A phenylalanine, lying beside a tyrosine among helices crowded with charged side chains, marked the site on the target, an HTH DNA binding domain protein from unclassified Caudoviricetes. The binder was a nanobody, numbered sequentially along its chain. All structures were computed, and each effect reflects a model's assessment of the interface, with nothing measured.

Target: MSKQTEIDKLKRRIETLVYENKFLKRENDRLVKKNERMRKKEEQRMKKAEEEEKKELAYFIKQQRTSLDLTRAELARSIGVSSSRLLNYEKGEGRLEGMKEVSEKINDFRKGKNKR

Starting nanobody: EVQLVESGGGLVQAGGSLGLSCSASGLVDTILRMGWYRQAPGKQREFVARIAFNGIIKYADTVKGRFTISRDNAKNTVYLQMNSLKPEDTAVYYCSSRLIRGREYWGQGTLVTVSS

The two are predicted to dock like this:
């Protein structure tokens, strides 16, 4: 086997690897961009879903307080939360988990009051 | 322990109409959302419509203008009026309910078949 034959084999291998590397770099860039677009889309979807749930809970909190004929101070005292947090939640402002927790406490308070 | 009971499924001609209903029983918690999903053979279950406690409604794009969702909060019942039915609406329709504590309950499904 001549040295020239081995050099020719190595040149063909190098050309193949350069082509493959170029293709893989382009494909990697495409996939990275696609993944970033999909990630941003999912973030927007989740943010929208959270805001919808907050609006639903805010409505529930206010509607339940009003139907019980309670002031915010009275309800806040009864369920063990601050009046200012309850006000923010009725406006749809606050962390979703806190609004869920307060909604559950209101629901339990209402059910306990109806046990007669 | 919540039980969802669907009714109204059946066979209907293309262009026809069908009304579905779903009643929740065994509840002590407020239902925040009630809705409908559907699953055609060999496909993933897909969203159809939902209605929240505050009255906000959402439809899948494929059913807008043809389907109407409503709920009766006093009866814990959700309705789906389906008009201008197409063969691609053929599926098992599932009722869903999401309670204040975040639990989601599902009915067993009702078959809707739309013949051409």

At the outset, the binder's Phe53 in CDR2 rested against the target's Tyr59, Phe60 and Gln63, while Thr30 in CDR1 and Ile100 in CDR3 also met Phe60. Around them, binder arginines paired with acidic target residues. Each round made replacements in the baseline, the best design up to that point.

Round 1 made Thr30Asn and Arg33Ser in CDR1, and predicted affinity decreased sharply. Thr30 had touched the target's Phe60 and hydrogen bonded to Asn107 and Arg110, while Arg33 had formed a salt bridge with Glu56. Serine cannot supply that charge, but the variant had no reliable pose, and neither replacement could be blamed alone.

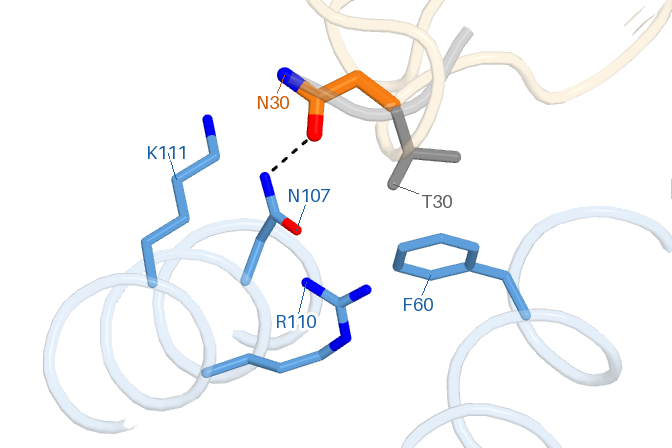
Thr30Asn near the target's Phe60, Asn107, Arg110 and Lys111, with the old side chain gray, the new one orange and target residues blue. These views use one predicted model apiece and draw its polar contacts as dashes; the text follows the consensus of the predictions, so the two can differ.

Round 2 paired Ala52Thr in CDR2 with Arg98Leu in CDR3 and came out far behind in the prediction. Ala52 had sat against the target's Glu56, and Arg98 had bridged to Glu53. Crowding and a lost charge pair were both plausible causes, though the model could not place the variant confidently.

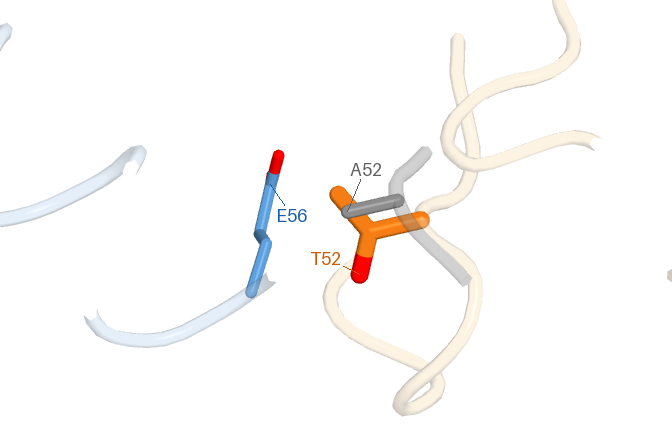
Ala52Thr beside the target's Glu56.

Round 3 tried Val28Glu in CDR1, leaving predicted affinity essentially unchanged. Valine had only grazed the target's Asn107 and Lys111. Glutamate made a backbone hydrogen bond with Lys111, apparently worth little at this edge of the site, and was not kept.

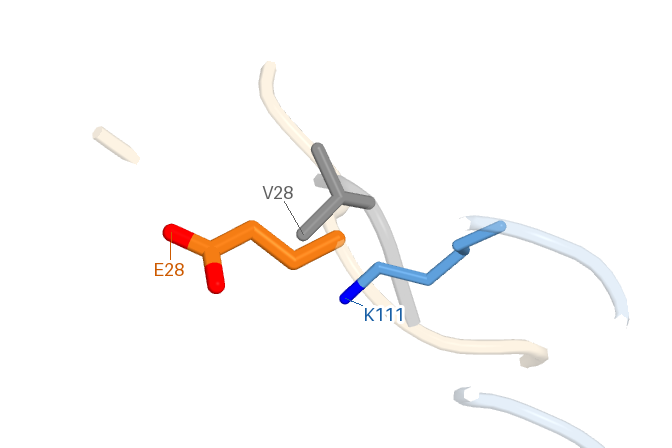
Val28Glu beside the target's Lys111.

In round 4, Asn54Lys in CDR2 made the nanobody less likely to bind, by the model. Asparagine had nestled against the target's Glu56 and Tyr59. Lysine offered a positive charge near the glutamate, yet no dependable pose emerged, perhaps because the longer side chain fitted poorly.

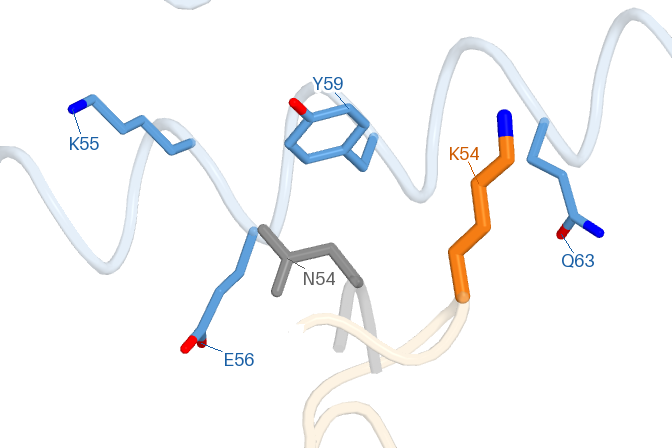
Asn54Lys near the target's Lys55, Glu56, Tyr59 and Gln63.

Round 5 introduced Arg33Tyr and, in CDR3, Arg101Tyr, with a large decrease in predicted affinity. The arginines had formed salt bridges with the target's Glu56 and Asp108, respectively. Neutral tyrosines could preserve neither, although the uncertain pose left their separate effects unknown.

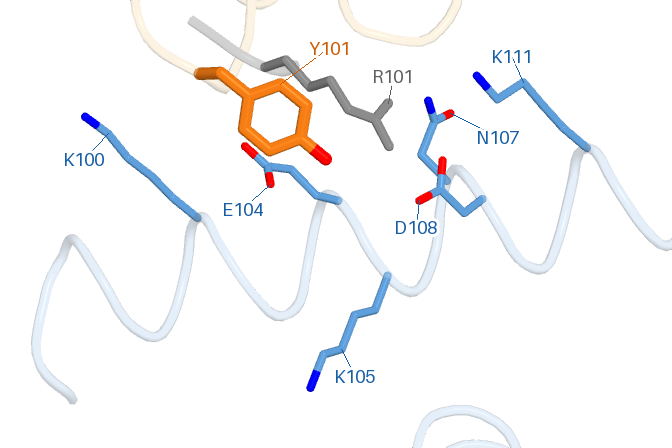
Arg101Tyr, laid onto the earlier design's pose, near the target's Glu104, Asn107, Asp108 and Lys111.

Round 6 combined Val28Asn with Thr30Ser and fell behind in the prediction. Val28 had been peripheral, whereas Thr30 had touched the target's Phe60. Serine keeps threonine's hydroxyl but lacks its methyl group, a possible loss of packing that could not be checked without a trustworthy pose.

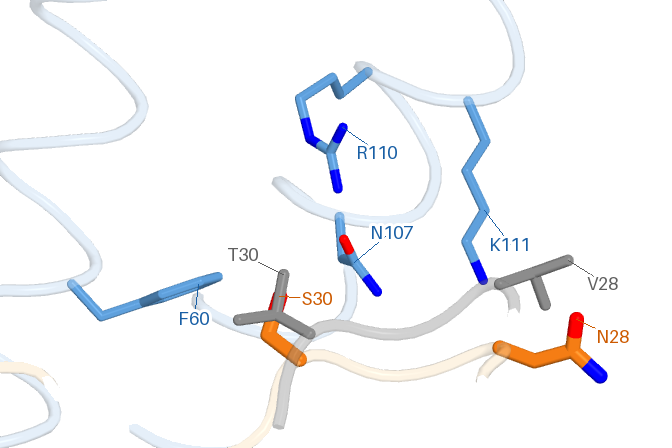
Thr30Ser and Val28Asn near the target's Phe60, Asn107, Arg110 and Lys111.

With Arg98His in round 7, predicted affinity decreased. Arginine had reached the target's Glu53, despite the like charge of Lys100 nearby. Histidine is shorter and mostly neutral, so it may have failed to engage the glutamate; its placement was unresolved.

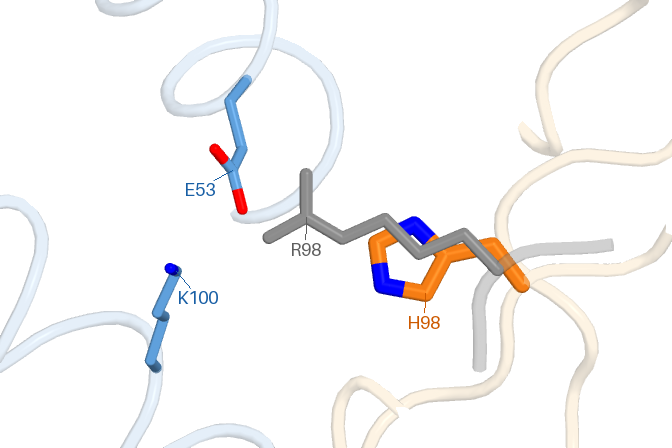
Arg98His near the target's Glu53 and Lys100.

Round 8 made Met34Val in CDR1 and Phe53Ile, and came out ahead in the prediction. Position 34 had no consistent target contact either way. Ile53 retained the target's Tyr59 and Phe60 and exchanged Gln63 for Glu56, suggesting that a compact, branched hydrocarbon suited this aromatic patch. The binder's Ile100 gained contact with Glu104, while its Arg33 and Asn54 stopped packing against Glu56. The replacements were not tested separately, and both entered the baseline.

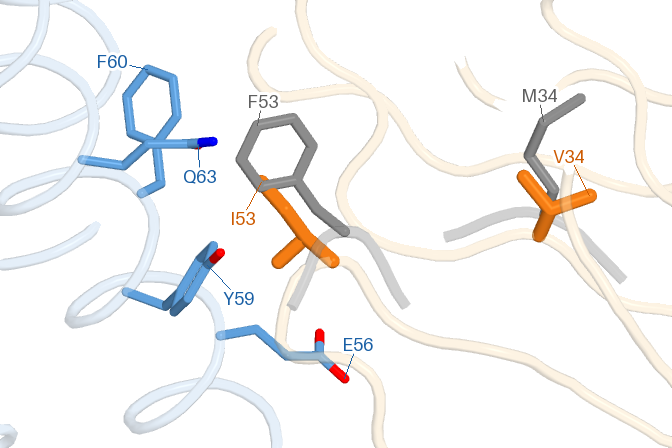
Phe53Ile and Met34Val, with the target's Glu56, Tyr59, Phe60 and Gln63.

After Asn54Tyr in round 9, the design was far less likely to bind, by the model. Asn54 had been resting on the target's Tyr59, and the variant could not be positioned with confidence. Together with the lysine result, this suggested limited room for a large side chain.

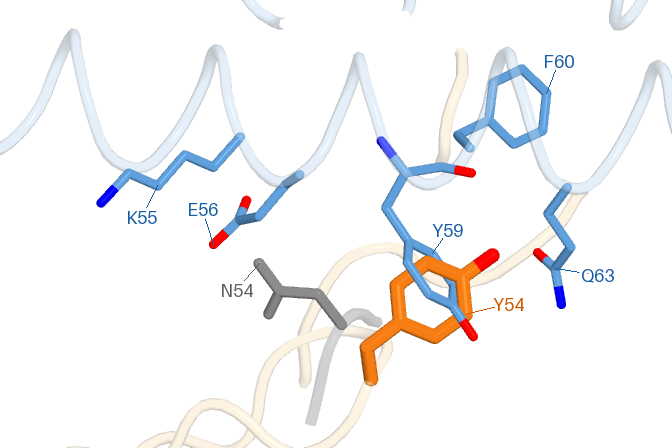
Asn54Tyr, laid onto the earlier design's pose, near the target's Lys55, Glu56, Tyr59, Phe60 and Gln63.

Round 10 brought Asp29Lys in CDR1 together with Asn54Leu, and predicted affinity dropped steeply. Asp29 had hydrogen bonded to the target's Asn107 and paired with Lys111, so reversing its charge could have introduced repulsion. Leucine also removed the polar amide beside the target's Tyr59. No reliable structure distinguished these explanations.

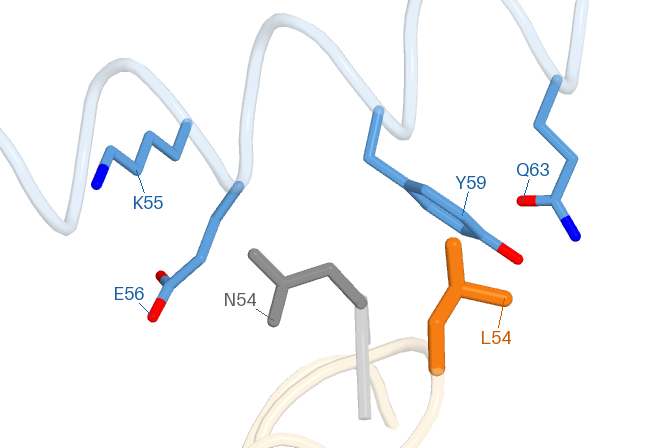
Asn54Leu, laid onto the earlier design's pose, near the target's Lys55, Glu56, Tyr59 and Gln63.

Round 11, with Arg33Tyr and Asn54Tyr, finished far behind in the prediction. It gave up the charge that paired with the target's Glu56, added bulk beside Tyr59, and yielded no credible pose. Asn54Tyr alone had already caused a large decline, so this said little about position 33.

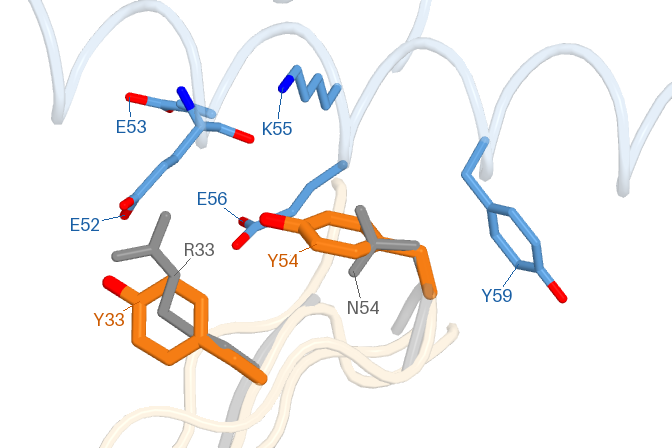
Asn54Tyr and Arg33Tyr, laid onto the earlier design's pose, near the target's Glu52, Glu53, Lys55, Glu56 and Tyr59.

Round 12 tested Thr30Ser with Ile53Phe, and the model judged binding much less likely. Both original residues had touched the target's Phe60, with Ile53 also covering Glu56 and Tyr59. Trimming one and enlarging the other may have disturbed that shared packing, though the resulting arrangement was uncertain.

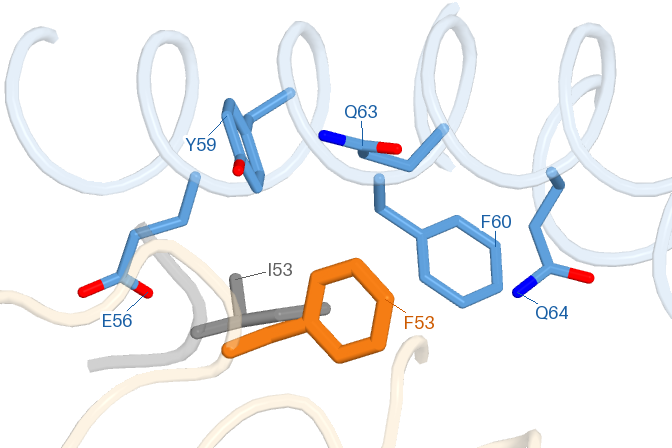
Ile53Phe near the target's Glu56, Tyr59, Phe60, Gln63 and Gln64.

Ala52His and Asn54Val followed in round 13, and predicted affinity decreased greatly. Ala52 had lain against the target's Glu56 and Asn54 against Tyr59. A ring replacing a methyl group, or a branched hydrocarbon replacing an amide, could have upset the CDR2 fit, but the model settled on no pose.

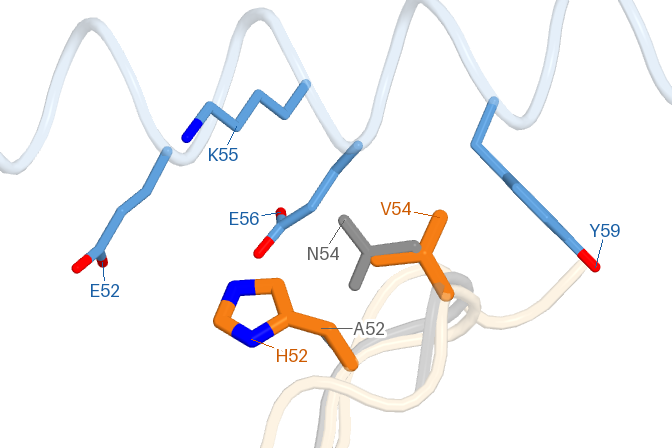
Asn54Val and Ala52His, laid onto the earlier design's pose, near the target's Glu52, Lys55, Glu56 and Tyr59.

Round 14 made Ile56Thr in CDR2 and Arg98Tyr, and predicted affinity increased. The binder's position 56 had no persistent target contact before or after. Tyr98 replaced the salt bridge to the target's Glu53 with a hydrogen bond and packing, plausibly because it offers both a polar tip and a broad ring. The binder's Leu32 also gained contact with the target's Glu56. Both replacements were carried forward, their shares of the gain unresolved.

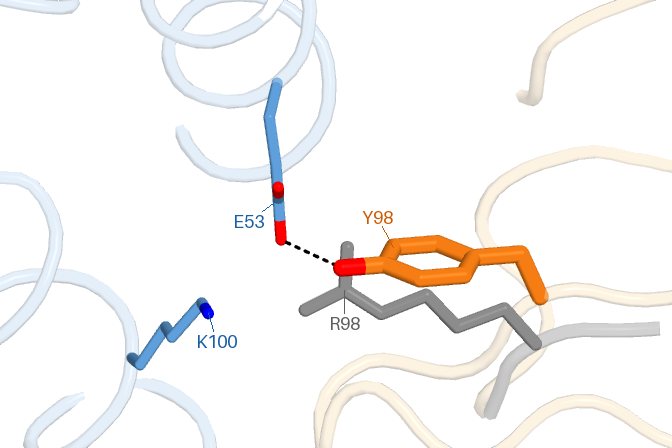
Arg98Tyr near the target's Glu53 and Lys100.

Round 15 joined Arg50His, in CDR2, to Ile53Phe and landed far behind in the prediction. Arg50 had formed a salt bridge with the target's Glu52, which histidine would struggle to maintain, and Ile53 had packed against Glu56, Tyr59 and Phe60. The pose was unreliable, and as in round 12, a second replacement obscured the effect of restoring phenylalanine.

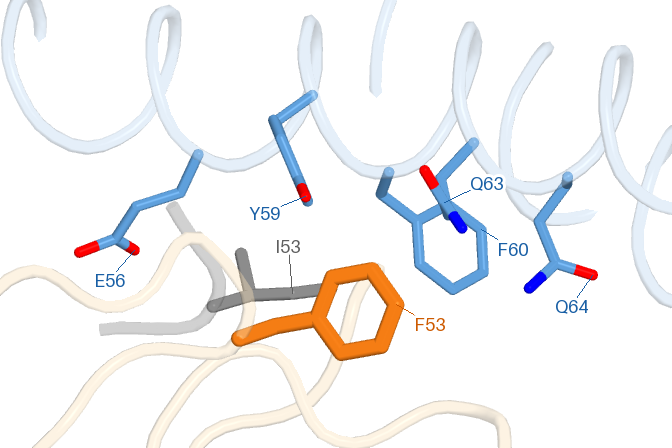
Ile53Phe beside the target's Glu56, Tyr59, Phe60, Gln63 and Gln64.

In round 16, Tyr98Leu lowered predicted affinity. Tyrosine's hydrogen bond and packing with the target's Glu53 disappeared, and leucine found no stable contact. Taken with the histidine result, this suggested that the position needed a long side chain with a hydrogen bond donor at its end.

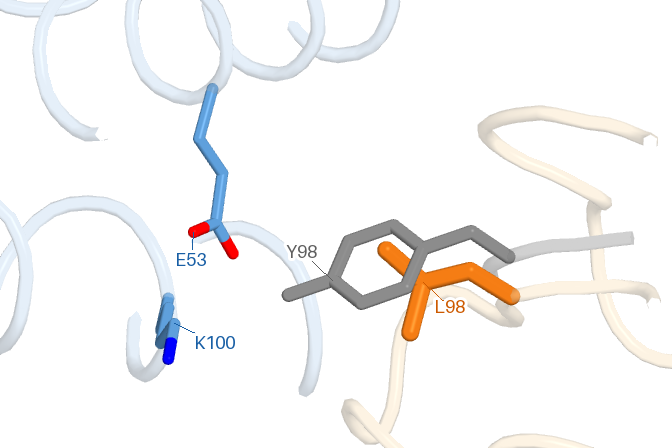
Tyr98Leu near the target's Glu53 and Lys100.

Round 17 made Arg101Thr, which came out ahead in the prediction and joined the baseline. By then, Arg101 had been packing against the target's Glu104 and forming a salt bridge with it. Threonine kept only the packing, so the contacts did not explain the gain. Possibly the exposed charge pair contributed little, and a shorter side chain was easier to order.

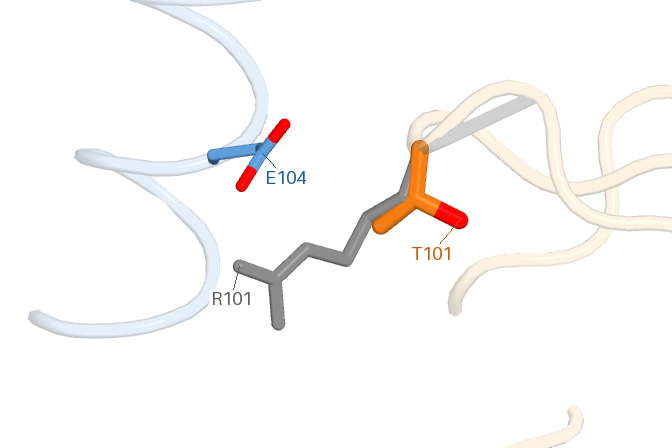
Arg101Thr beside the target's Glu104.

Round 18 placed Thr30Ile and Leu32Tyr in CDR1, and the design became far less likely to bind, by the model. Thr30 had by then only brushed the target's Phe60 and Asn107, whereas isoleucine packed against Phe60, Gln64 and Arg110. Tyr32 kept leucine's contacts with Glu56 and Leu57, added packing on Glu53, and hydrogen bonded to Glu56 and the Glu53 backbone. The binder's Asp29 and Asn54 also gained packing. This richer set of contacts did not account for the decline, and the pair was dropped.

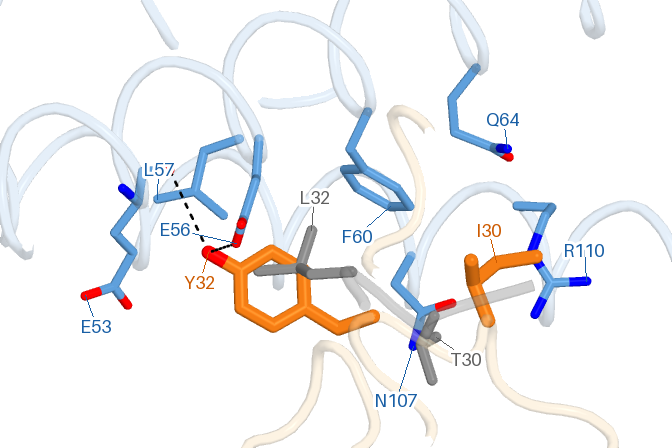
Leu32Tyr and Thr30Ile among the target's Glu53, Glu56, Leu57, Phe60, Gln64, Asn107 and Arg110.

The best design was that of round 17, carrying Met34Val, Phe53Ile, Ile56Thr, Arg98Tyr and Arg101Thr. It stood far ahead of the start in the prediction, with moderate confidence in its modelled interface.

Final nanobody: EVQLVESGGGLVQAGGSLGLSCSASGLVDTILRVGWYRQAPGKQREFVARIAINGTIKYADTVKGRFTISRDNAKNTVYLQMNSLKPEDTAVYYCSSYLITGREYWGQGTLVTVSS

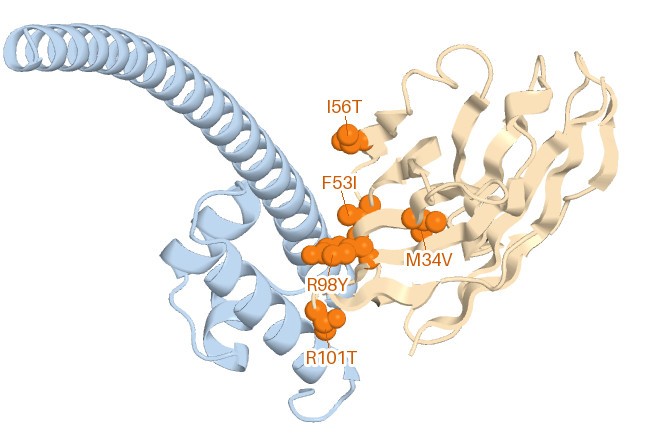
The final complex, with the target pale blue, the binder pale orange and side chains that differ from the start as orange spheres.

For this target, the predictions favored aliphatic packing surrounded by polar partners. The binder's Ile53 and Ile100 shared the target's Phe60, with Ile53 extending to Tyr59 and Glu56, and Ile100 to Leu57, Ser103, Glu104 and Asn107. The binder's Leu32 covered Glu56 and Leu57. Positive binder residues met the target's glutamates, Arg33 pairing with Glu56 and both Arg50 and Lys58 with Glu52, while the binder's acidic Asp29 paired with Arg110. These roles rested mainly on modelled contacts, since none was tested by a lone replacement.

Single replacements gave firmer guidance: the predictions preferred a long hydrogen bond donor, tyrosine, at binder position 98 facing the target's Glu53, a short threonine at 101 against Glu104, and a small polar asparagine at 54 against Tyr59. They disfavored lysine or tyrosine at 54 and histidine or leucine at 98. On the weaker evidence of paired replacements, they also argued against enlarging binder positions 30, 32 and 52, trimming 30 to serine, restoring phenylalanine at 53, or giving up the native charges at 29, 33 and 50.